# Side-chain changes in a minibinder against a Rothia DUF6985 domain-containing protein

The surface that the binder covers consists of one face of a helix, a neighboring β-strand and nearby loops. It belongs to the target, a DUF6985 domain-containing protein from Rothia, whose sequence here may represent a single domain. All structures and effects described are computed predictions, with no binding measurements behind them.

Target sequence: MNSAGWQLIRAAIDNLRSPDTDIFAQATPYVYQFYRMYFNMADEYGWEQYLPDIPESQVWTFVYPIWDRCTVAWDNNNVLIVVEAETEWDVEHGMMMVLQNGTKLVKVGMAVESYTNPDGSIFLREE

Starting binder, 65 residues: MIKIPIDLGDGITFTDELDDDDDLYVYLSPDGEIYVAYRDDDGNIRFSPIDDFIEYLEERERRNQ

The two are predicted to dock like this:
């Protein structure tokens, strides 16, 4: 990768640090949708004792970002920063949050999924 | 794929070894400085601020043009 590509990577990392980016504020509604999908399945099958009915404001107490495992990827000419996290609702697959150019959240999903959804959504619901 | 460990003040132990592959190690420190560990043209492992690494790449590109 040439120096121009590294300038883009540097800019993306600087953006990740910016107070204007606030990855948690951007991700909260989508992380909560992810949790609610598992909660609704657990409630349907009688597993609610493992996944409590919590408000959106408490969802981050069930999420543990793995800051020493972040990665950089490319989507065409855009830098993607991938932050993985453990969750209490899917210990096997975990979660990832993907920020385009370190500023814009483009994906919340299982850590093993593609970095973008085919329909352009941030969280792909199974319905 | 480029790994970027982010140090939130808990301390990340950096090794002075890289794999023989063309691996790069990018480290974001708690004070916001970005470092790169890389293998230079002489085969030596360098651990440099990212601006110094980019300048190294620019100089290398000029030599190859």
């Amino acid at each position: 990768m040439n120096s121009a590509g590294w300038q883009l990577i540097r800019a993306a990392i600087d953006n990740l640090r910016s107070p204007d980016t606030d990855i948690f504020a951007q991700a909260t509604p989508y992380v909560y949708q992810f949790y609610r999908m598992y909660f609704n399945m657990a409630d349907e099958y009688g597993w609610e004792q493992y996944l409590p009915d919590i408000p959106e404001s408490q969802v981050w107490t069930f999420v543990y970002p793995i800051w020493d495992r972040c990665t950089v990827a490319w989507d065409n000419n855009n830098v993607l920063i991938v932050v993985e996290a453990e969750t209490e609702w899917d210990v096997e697959h975990g979660m990832m949050m993907v920020l385009q150019n370190g500023t814009k959240l483009v994906k919340v999903g299982m850590a093993v999924e593609s970095y973008t959804n085919p329909d352009g959504s941030i969280f792909l619901r199974e319905e | 794929m480029i790994k970027i460990p982010i140090d939130l003040g808990d301390g990340i132990t950096f090794t002075d070894e890289l794999d023989d592959d063309d691996d790069l190690y990018v480290y974001l420190s708690p004070d916001g400085e970005i470092y790169v560990a890389y293998r230079d043209d002489d085969g030596n492992i360098r651990f440099s601020p990212i601006d110094d690494f980019i300048e190294y790449l620019e100089e290398r590109e000029r030599r190859n043009q």

The binder's first strand pairs with the target's backbone at Trp67, Cys70 and Val72. Its other strands and its helix cover target Ser3, Trp6, Gln7, Arg10, Ile13 and Arg17. Every change is made in the binder, and each variant is built on the running best, initially the starting design.

Variant 1. If Pro5 to Ser, Ile54 to Thr and Glu61 to Lys are tested together, the variant should come out far behind the running best. Pro5 lay against target Asp68, Ile54 against target Trp6 and Gln7, and Glu61 hydrogen-bonded to target Ser3. The variant has no reliable placement. Threonine offers less nonpolar surface and lysine cannot accept hydrogen bonds as glutamate does, but neither effect is isolated.

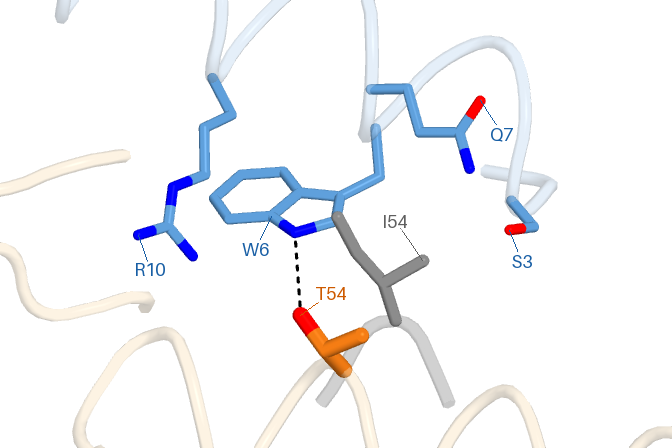
Ile54 to Thr near target Ser3, Trp6, Gln7 and Arg10, with the old side chain gray, the new one orange and target residues blue. Each close-up shows one of several predicted models, with close polar atoms joined by dashes; the text counts only contacts that most of the models share.

Variant 2. Carrying Tyr25 to Lys, Arg46 to His and Phe53 to Tyr, the binder is predicted to bind better, and it becomes the running best. Tyr53 keeps an aromatic ring against target Trp6, Lys25 newly grazes target Asp68, and position 46 still has no lasting contact. Binder Ile2 leaves target Trp6 and moves its backbone pairing from Val72 to Trp74, while binder Met1 moves from target Thr71 to Ala73 and Tyr115. The first strand appears to have slid along its partner, though no single change can be credited.

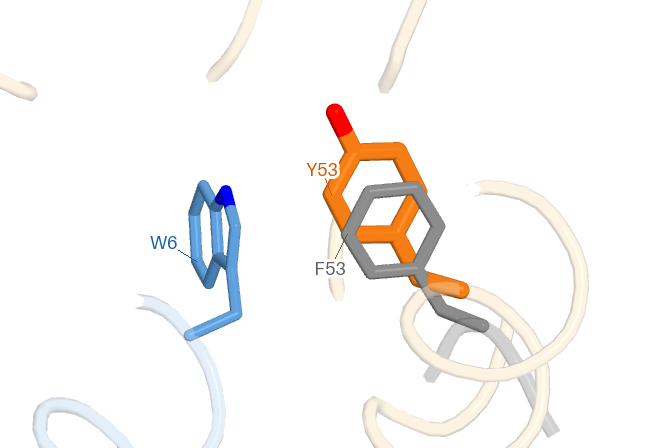
Phe53 to Tyr beside target Trp6.

Variant 3. It seems that Asp7 to Tyr, Val26 to Asp and Glu61 to Leu are together strongly unfavorable to predicted binding. No convincing complex forms. Asp7 touched target Asp68, and Val26, in the second strand, lay on target Trp6, where a charge is probably costly to bury. Leucine also cannot replace the hydrogen bonds from Glu61 to target Ser3.

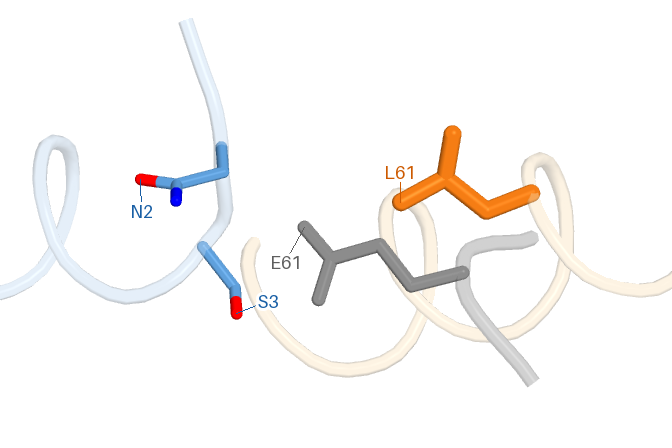
Glu61 to Leu near target Asn2 and Ser3, with the designs superimposed.

Variant 4. Ile12 to Pro, Asp22 to Glu and Ile34 to Pro give what is probably a better binder in the model, and all are carried forward. Loop positions 12 and 22 have no persistent target contact before or after. In the third strand, Ile34 touched target Ile13, whereas Pro34 rests on target Arg10, and binder Gly32 gains a backbone hydrogen bond to target Arg17. Proline may reshape this stretch helpfully, although binder Lys3 and Leu8 lose contact with target Thr71 and Leu16, respectively.

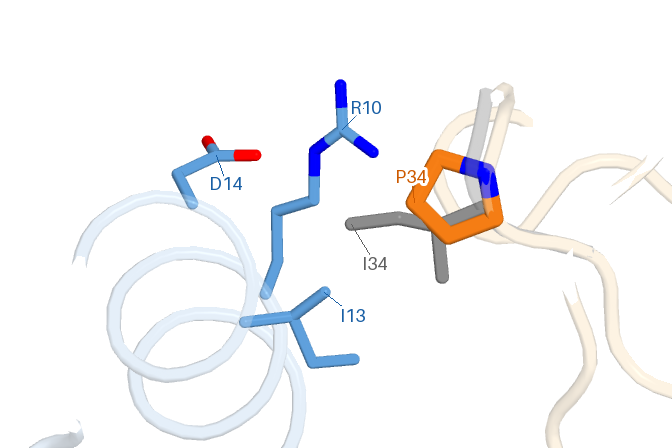
Ile34 to Pro near target Arg10, Ile13 and Asp14.

Variant 5. If Ile4 to Leu, Leu8 to Lys and Glu61 to Gly are tested, the result should fall far behind the running best. Ile4 lay against target Met1 and Trp6 and paired with Val72, while Leu8 touched target Cys70 and paired with Trp67. The variant's position is uncertain. Leucine favors strands less than isoleucine, lysine brings charge to a nonpolar contact, and glycine has no side chain for target Ser3; any of these could contribute.

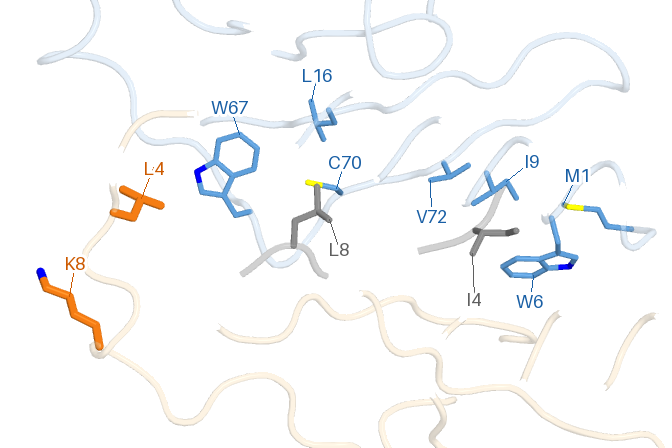
Ile4 to Leu and Leu8 to Lys near target Trp6, Leu16, Trp67, Cys70 and Val72, with the designs superimposed.

Variant 6. Carrying Leu8 to Thr, Pro34 to Val and Tyr53 to Met, the binder is expected to bind far worse. Thr8 loses the contacts with target Trp67 and Cys70, Val34 trades target Arg10 for Ile13, and Met53 stays on target Trp6. The binder shifts, with Val26 in its second strand now pairing with target Cys70. This suggests that the first strand's hold has weakened.

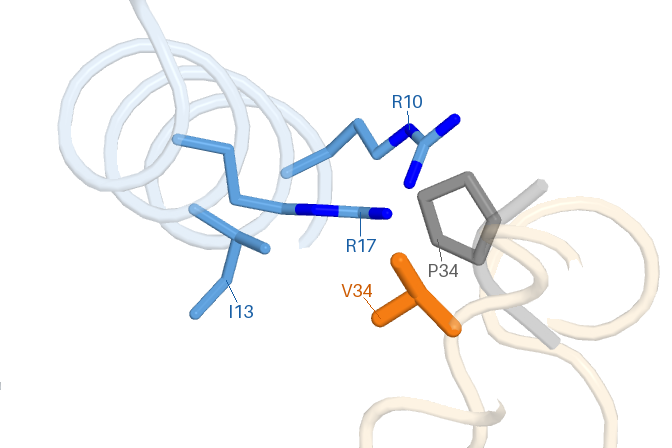
Pro34 to Val near target Arg10, Ile13 and Arg17.

Variant 7. It seems that Ile45 to Val is inconsequential for predicted binding, and the running best is retained. Neither side chain at this fourth-strand position keeps contact with the target. Both are β-branched and nonpolar, which probably explains the tolerance.

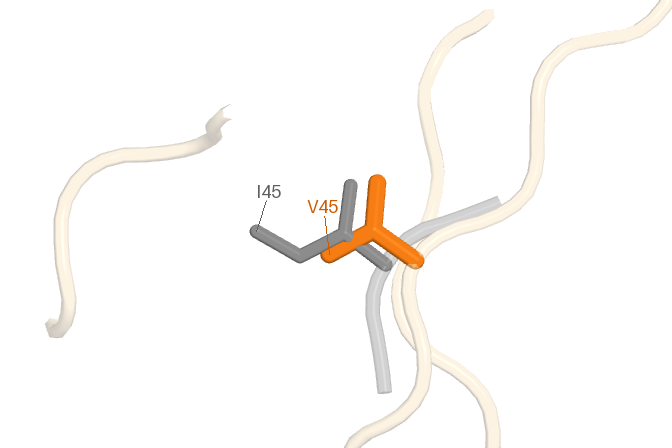
Ile45 to Val, with no target residue close enough to be drawn.

Variant 8. Ile54 to Tyr gives what is probably a far worse binder, according to the model. Ile54 projects from the binder's helix onto target Trp6 and Gln7, and with tyrosine the binder no longer docks dependably. This change stands alone, so the loss belongs to it. The site seems to need a close fit that a large, rigid ring cannot provide.

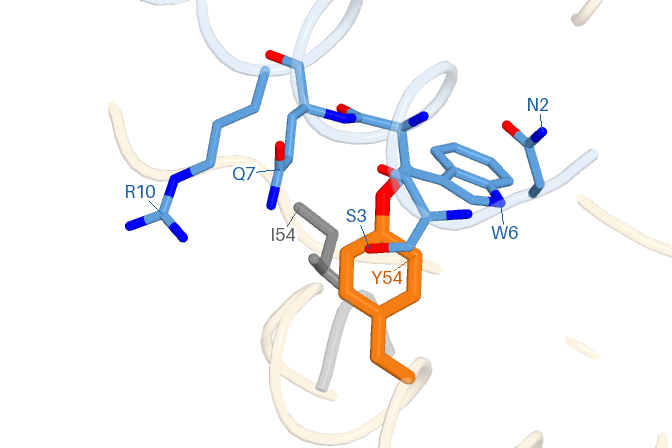
Ile54 to Tyr near target Ser3, Trp6, Gln7 and Arg10.

Variant 9. If Ile4 to Phe, Ile54 to Ser and Glu58 to Thr are tested, they should leave the binder far behind the running best. It adopts a different orientation, in which Phe4 retains none of the contacts of Ile4. Ser54 still touches target Trp6 but not Gln7, and the shorter Thr58 loses the hydrogen bond that Glu58 made to target Gln7. Both the strand and the helix may have lost their fit.

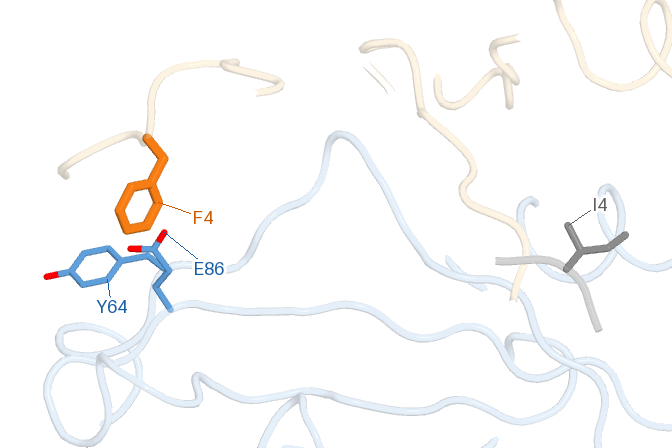
Ile4 to Phe near target Tyr64 and Glu86, with the designs superimposed.

Variant 10. Carrying Leu28 to Met, Pro34 to Met and Asp51 to Glu, the binder is predicted to bind far worse. Position 28 moves from target Arg17 to Ile13, Met34 stays on target Arg10, and Glu51 preserves the salt bridge to it. However, the Gly32 bond to target Arg17 disappears, and binder Val36 and Ile50 lose target Trp6 and Arg10, respectively. Longer, flexible side chains may disturb the surrounding packing even while keeping contacts of their own.

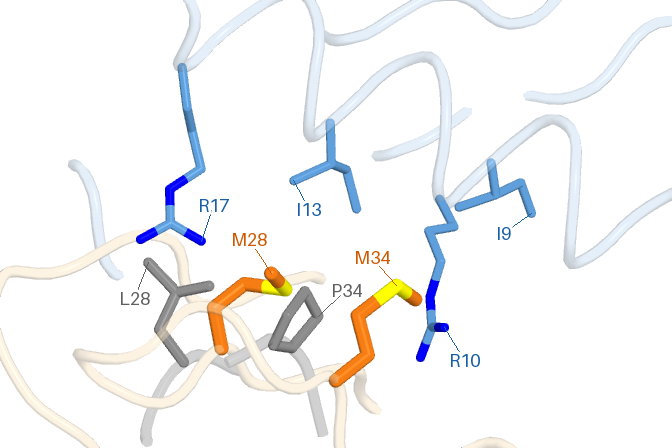
Pro34 to Met and Leu28 to Met near target Ile9, Arg10, Ile13 and Arg17.

Variant 11. It seems that Pro34 to Arg, Leu57 to Pro and Glu58 to Gln are together very unfavorable to modelled binding. No trustworthy arrangement emerges. Arginine would place a positive charge beside target Arg10, and proline probably distorts the helix where Leu57 covered target Ser3 and Trp6. Glutamine could in principle still hydrogen-bond to target Gln7, but its separate effect is unknown.

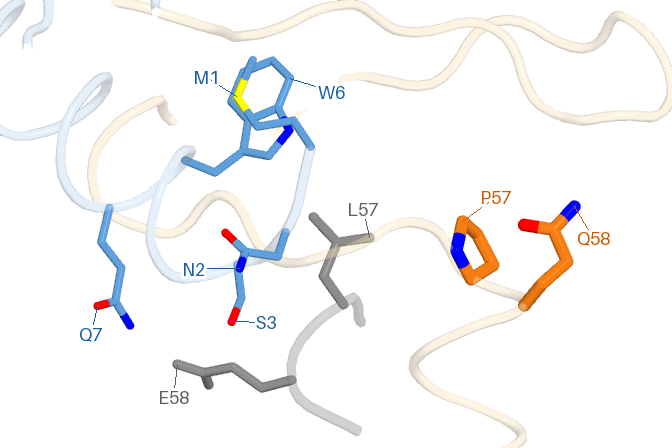
Leu57 to Pro and Glu58 to Gln near target Ser3, Trp6 and Gln7, with the designs superimposed.

Variant 12. Ile4 to Thr, Tyr53 to Phe and Ile54 to Leu probably make a far worse binder, by prediction. All three original residues touched target Trp6, and the variant cannot be placed with confidence. Phe53 already made that contact in the starting design, so the more polar Thr4 and the differently branched Leu54 are likelier causes.

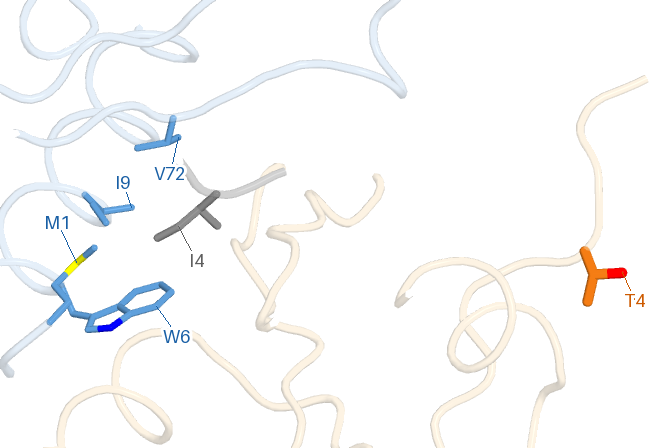
Ile4 to Thr near target Met1, Trp6, Ile9 and Val72, with the designs superimposed.

Variant 13. If Ile4 to Phe, Ile6 to Glu and Tyr53 to Glu are tested, the variant should trail the running best by a wide margin. Ile6 lay against target Ile13, Cys70 and Val72 and paired with the Cys70 backbone. Neither Glu6 nor Phe4 holds the target, and Glu53 only brushes target Trp6. The binder shifts, bringing its Asp23 to target Thr71 and Tyr115. Charges probably suit this nonpolar surface poorly.

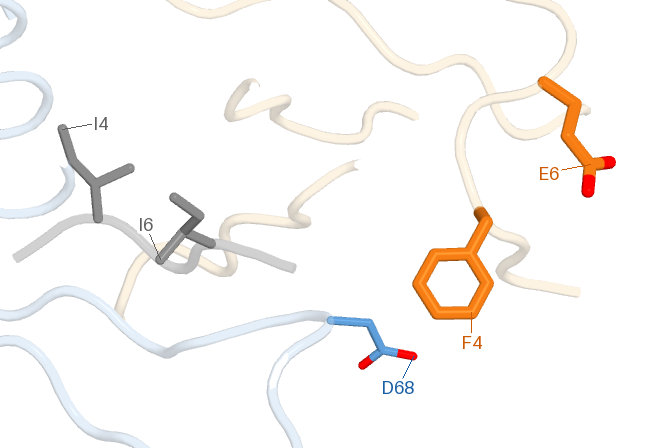
Ile6 to Glu and Ile4 to Phe near target Asp68, with the designs superimposed.

Variant 14. Carrying Leu8 to Trp, Leu28 to Asp and Glu33 to Met, the binder is expected to bind much worse. Its location on the target becomes unclear. Tryptophan may be too bulky beside target Trp67 and Cys70, and aspartate removes the nonpolar surface that Leu28 offered target Arg17. Glu33 had no stable contact to lose.

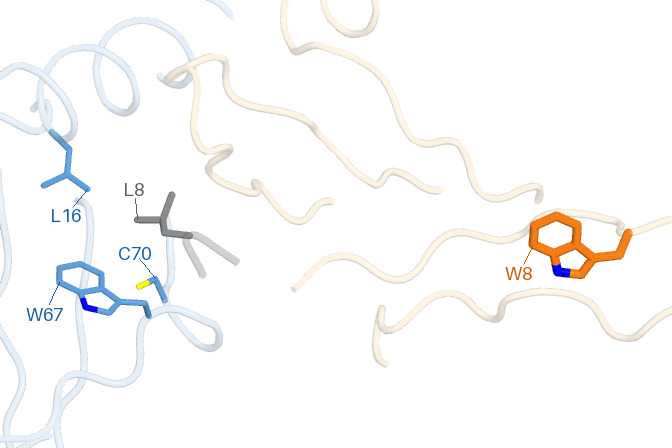
Leu8 to Trp near target Leu16, Trp67 and Cys70, with the designs superimposed.

Variant 15. It seems that Asp7 to Gln, Gly32 to Ala and Glu58 to Asp, although modest chemically, are highly unfavorable to predicted binding. The original residues contacted target Asp68, Arg17 and Gln7, respectively, and the variant has no well-defined docking position. Alanine may resist a backbone shape that glycine allows, and aspartate may be too short to reach target Gln7.

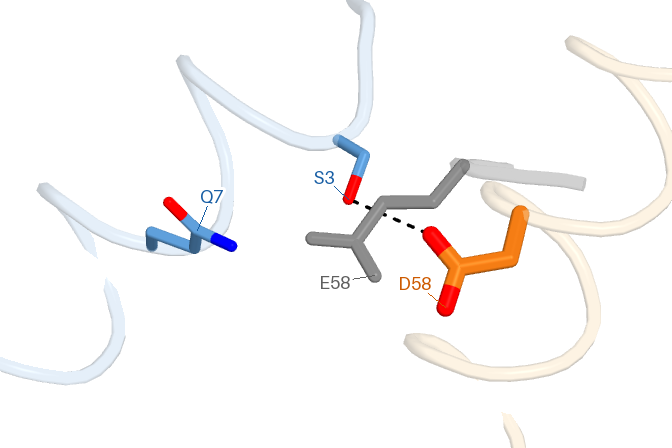
Glu58 to Asp near target Ser3 and Gln7.

Variant 16. Tyr27 to Lys gives what is probably a better binder in the model, and it is kept. Neither residue at this second-strand position makes lasting contact with the target. Elsewhere, binder Lys3 regains target Thr71, Leu8 regains target Leu16, and Pro34 adds target Ile13, while Leu28 leaves target Arg17. The effect appears indirect, and the contacts do not reveal its cause.

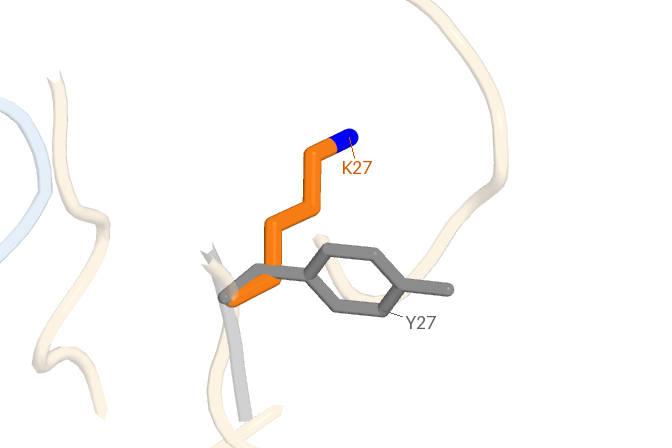
Tyr27 to Lys, with no target residue close enough to be drawn.

Variant 16 is the best design overall, combining its Lys27 with the changes from variants 2 and 4. It is predicted to bind far better than the starting design, and its interface is modelled with confidence.

Final binder: MIKIPIDLGDGPTFTDELDDDEDLKVKLSPDGEPYVAYRDDDGNIHFSPIDDYIEYLEERERRNQ

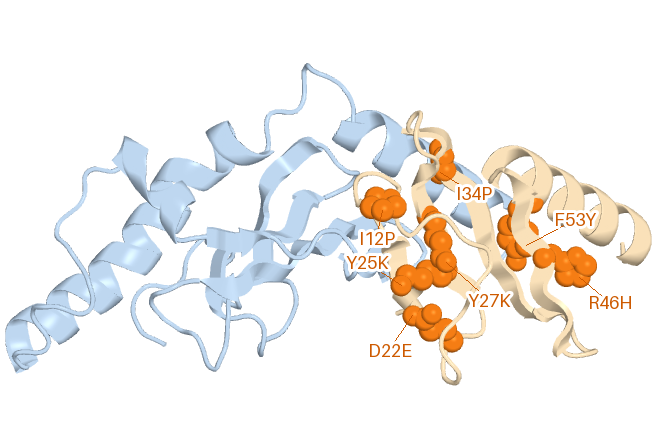
The whole final complex, with the target pale blue, the binder pale orange and side chains that differ from the start as orange spheres.

Against this target, the predictions favor a strand that pairs through binder Ile2, Ile4, Ile6 and Leu8 with target Trp74, Val72, Cys70 and Trp67, using medium-sized aliphatic side chains. They also favor a largely nonpolar enclosure for target Trp6, formed by binder Ile4, Leu24, Val26, Val36, Ile50, Tyr53, Ile54 and Leu57. Around it, binder Asp51 forms a salt bridge with target Arg10, Glu58 and Glu61 hydrogen-bond to target Gln7 and Ser3, and compact Gly32 and Pro34 fit against target Arg17, Arg10 and Ile13.

The predictions disfavor tyrosine at binder position 54 most clearly. The other cautions rest on combined changes: avoid charge or extra bulk at the nonpolar contacts, proline within the helix, replacement of Gly32 or Pro34, and shortening or removal of the helix glutamates that reach the target.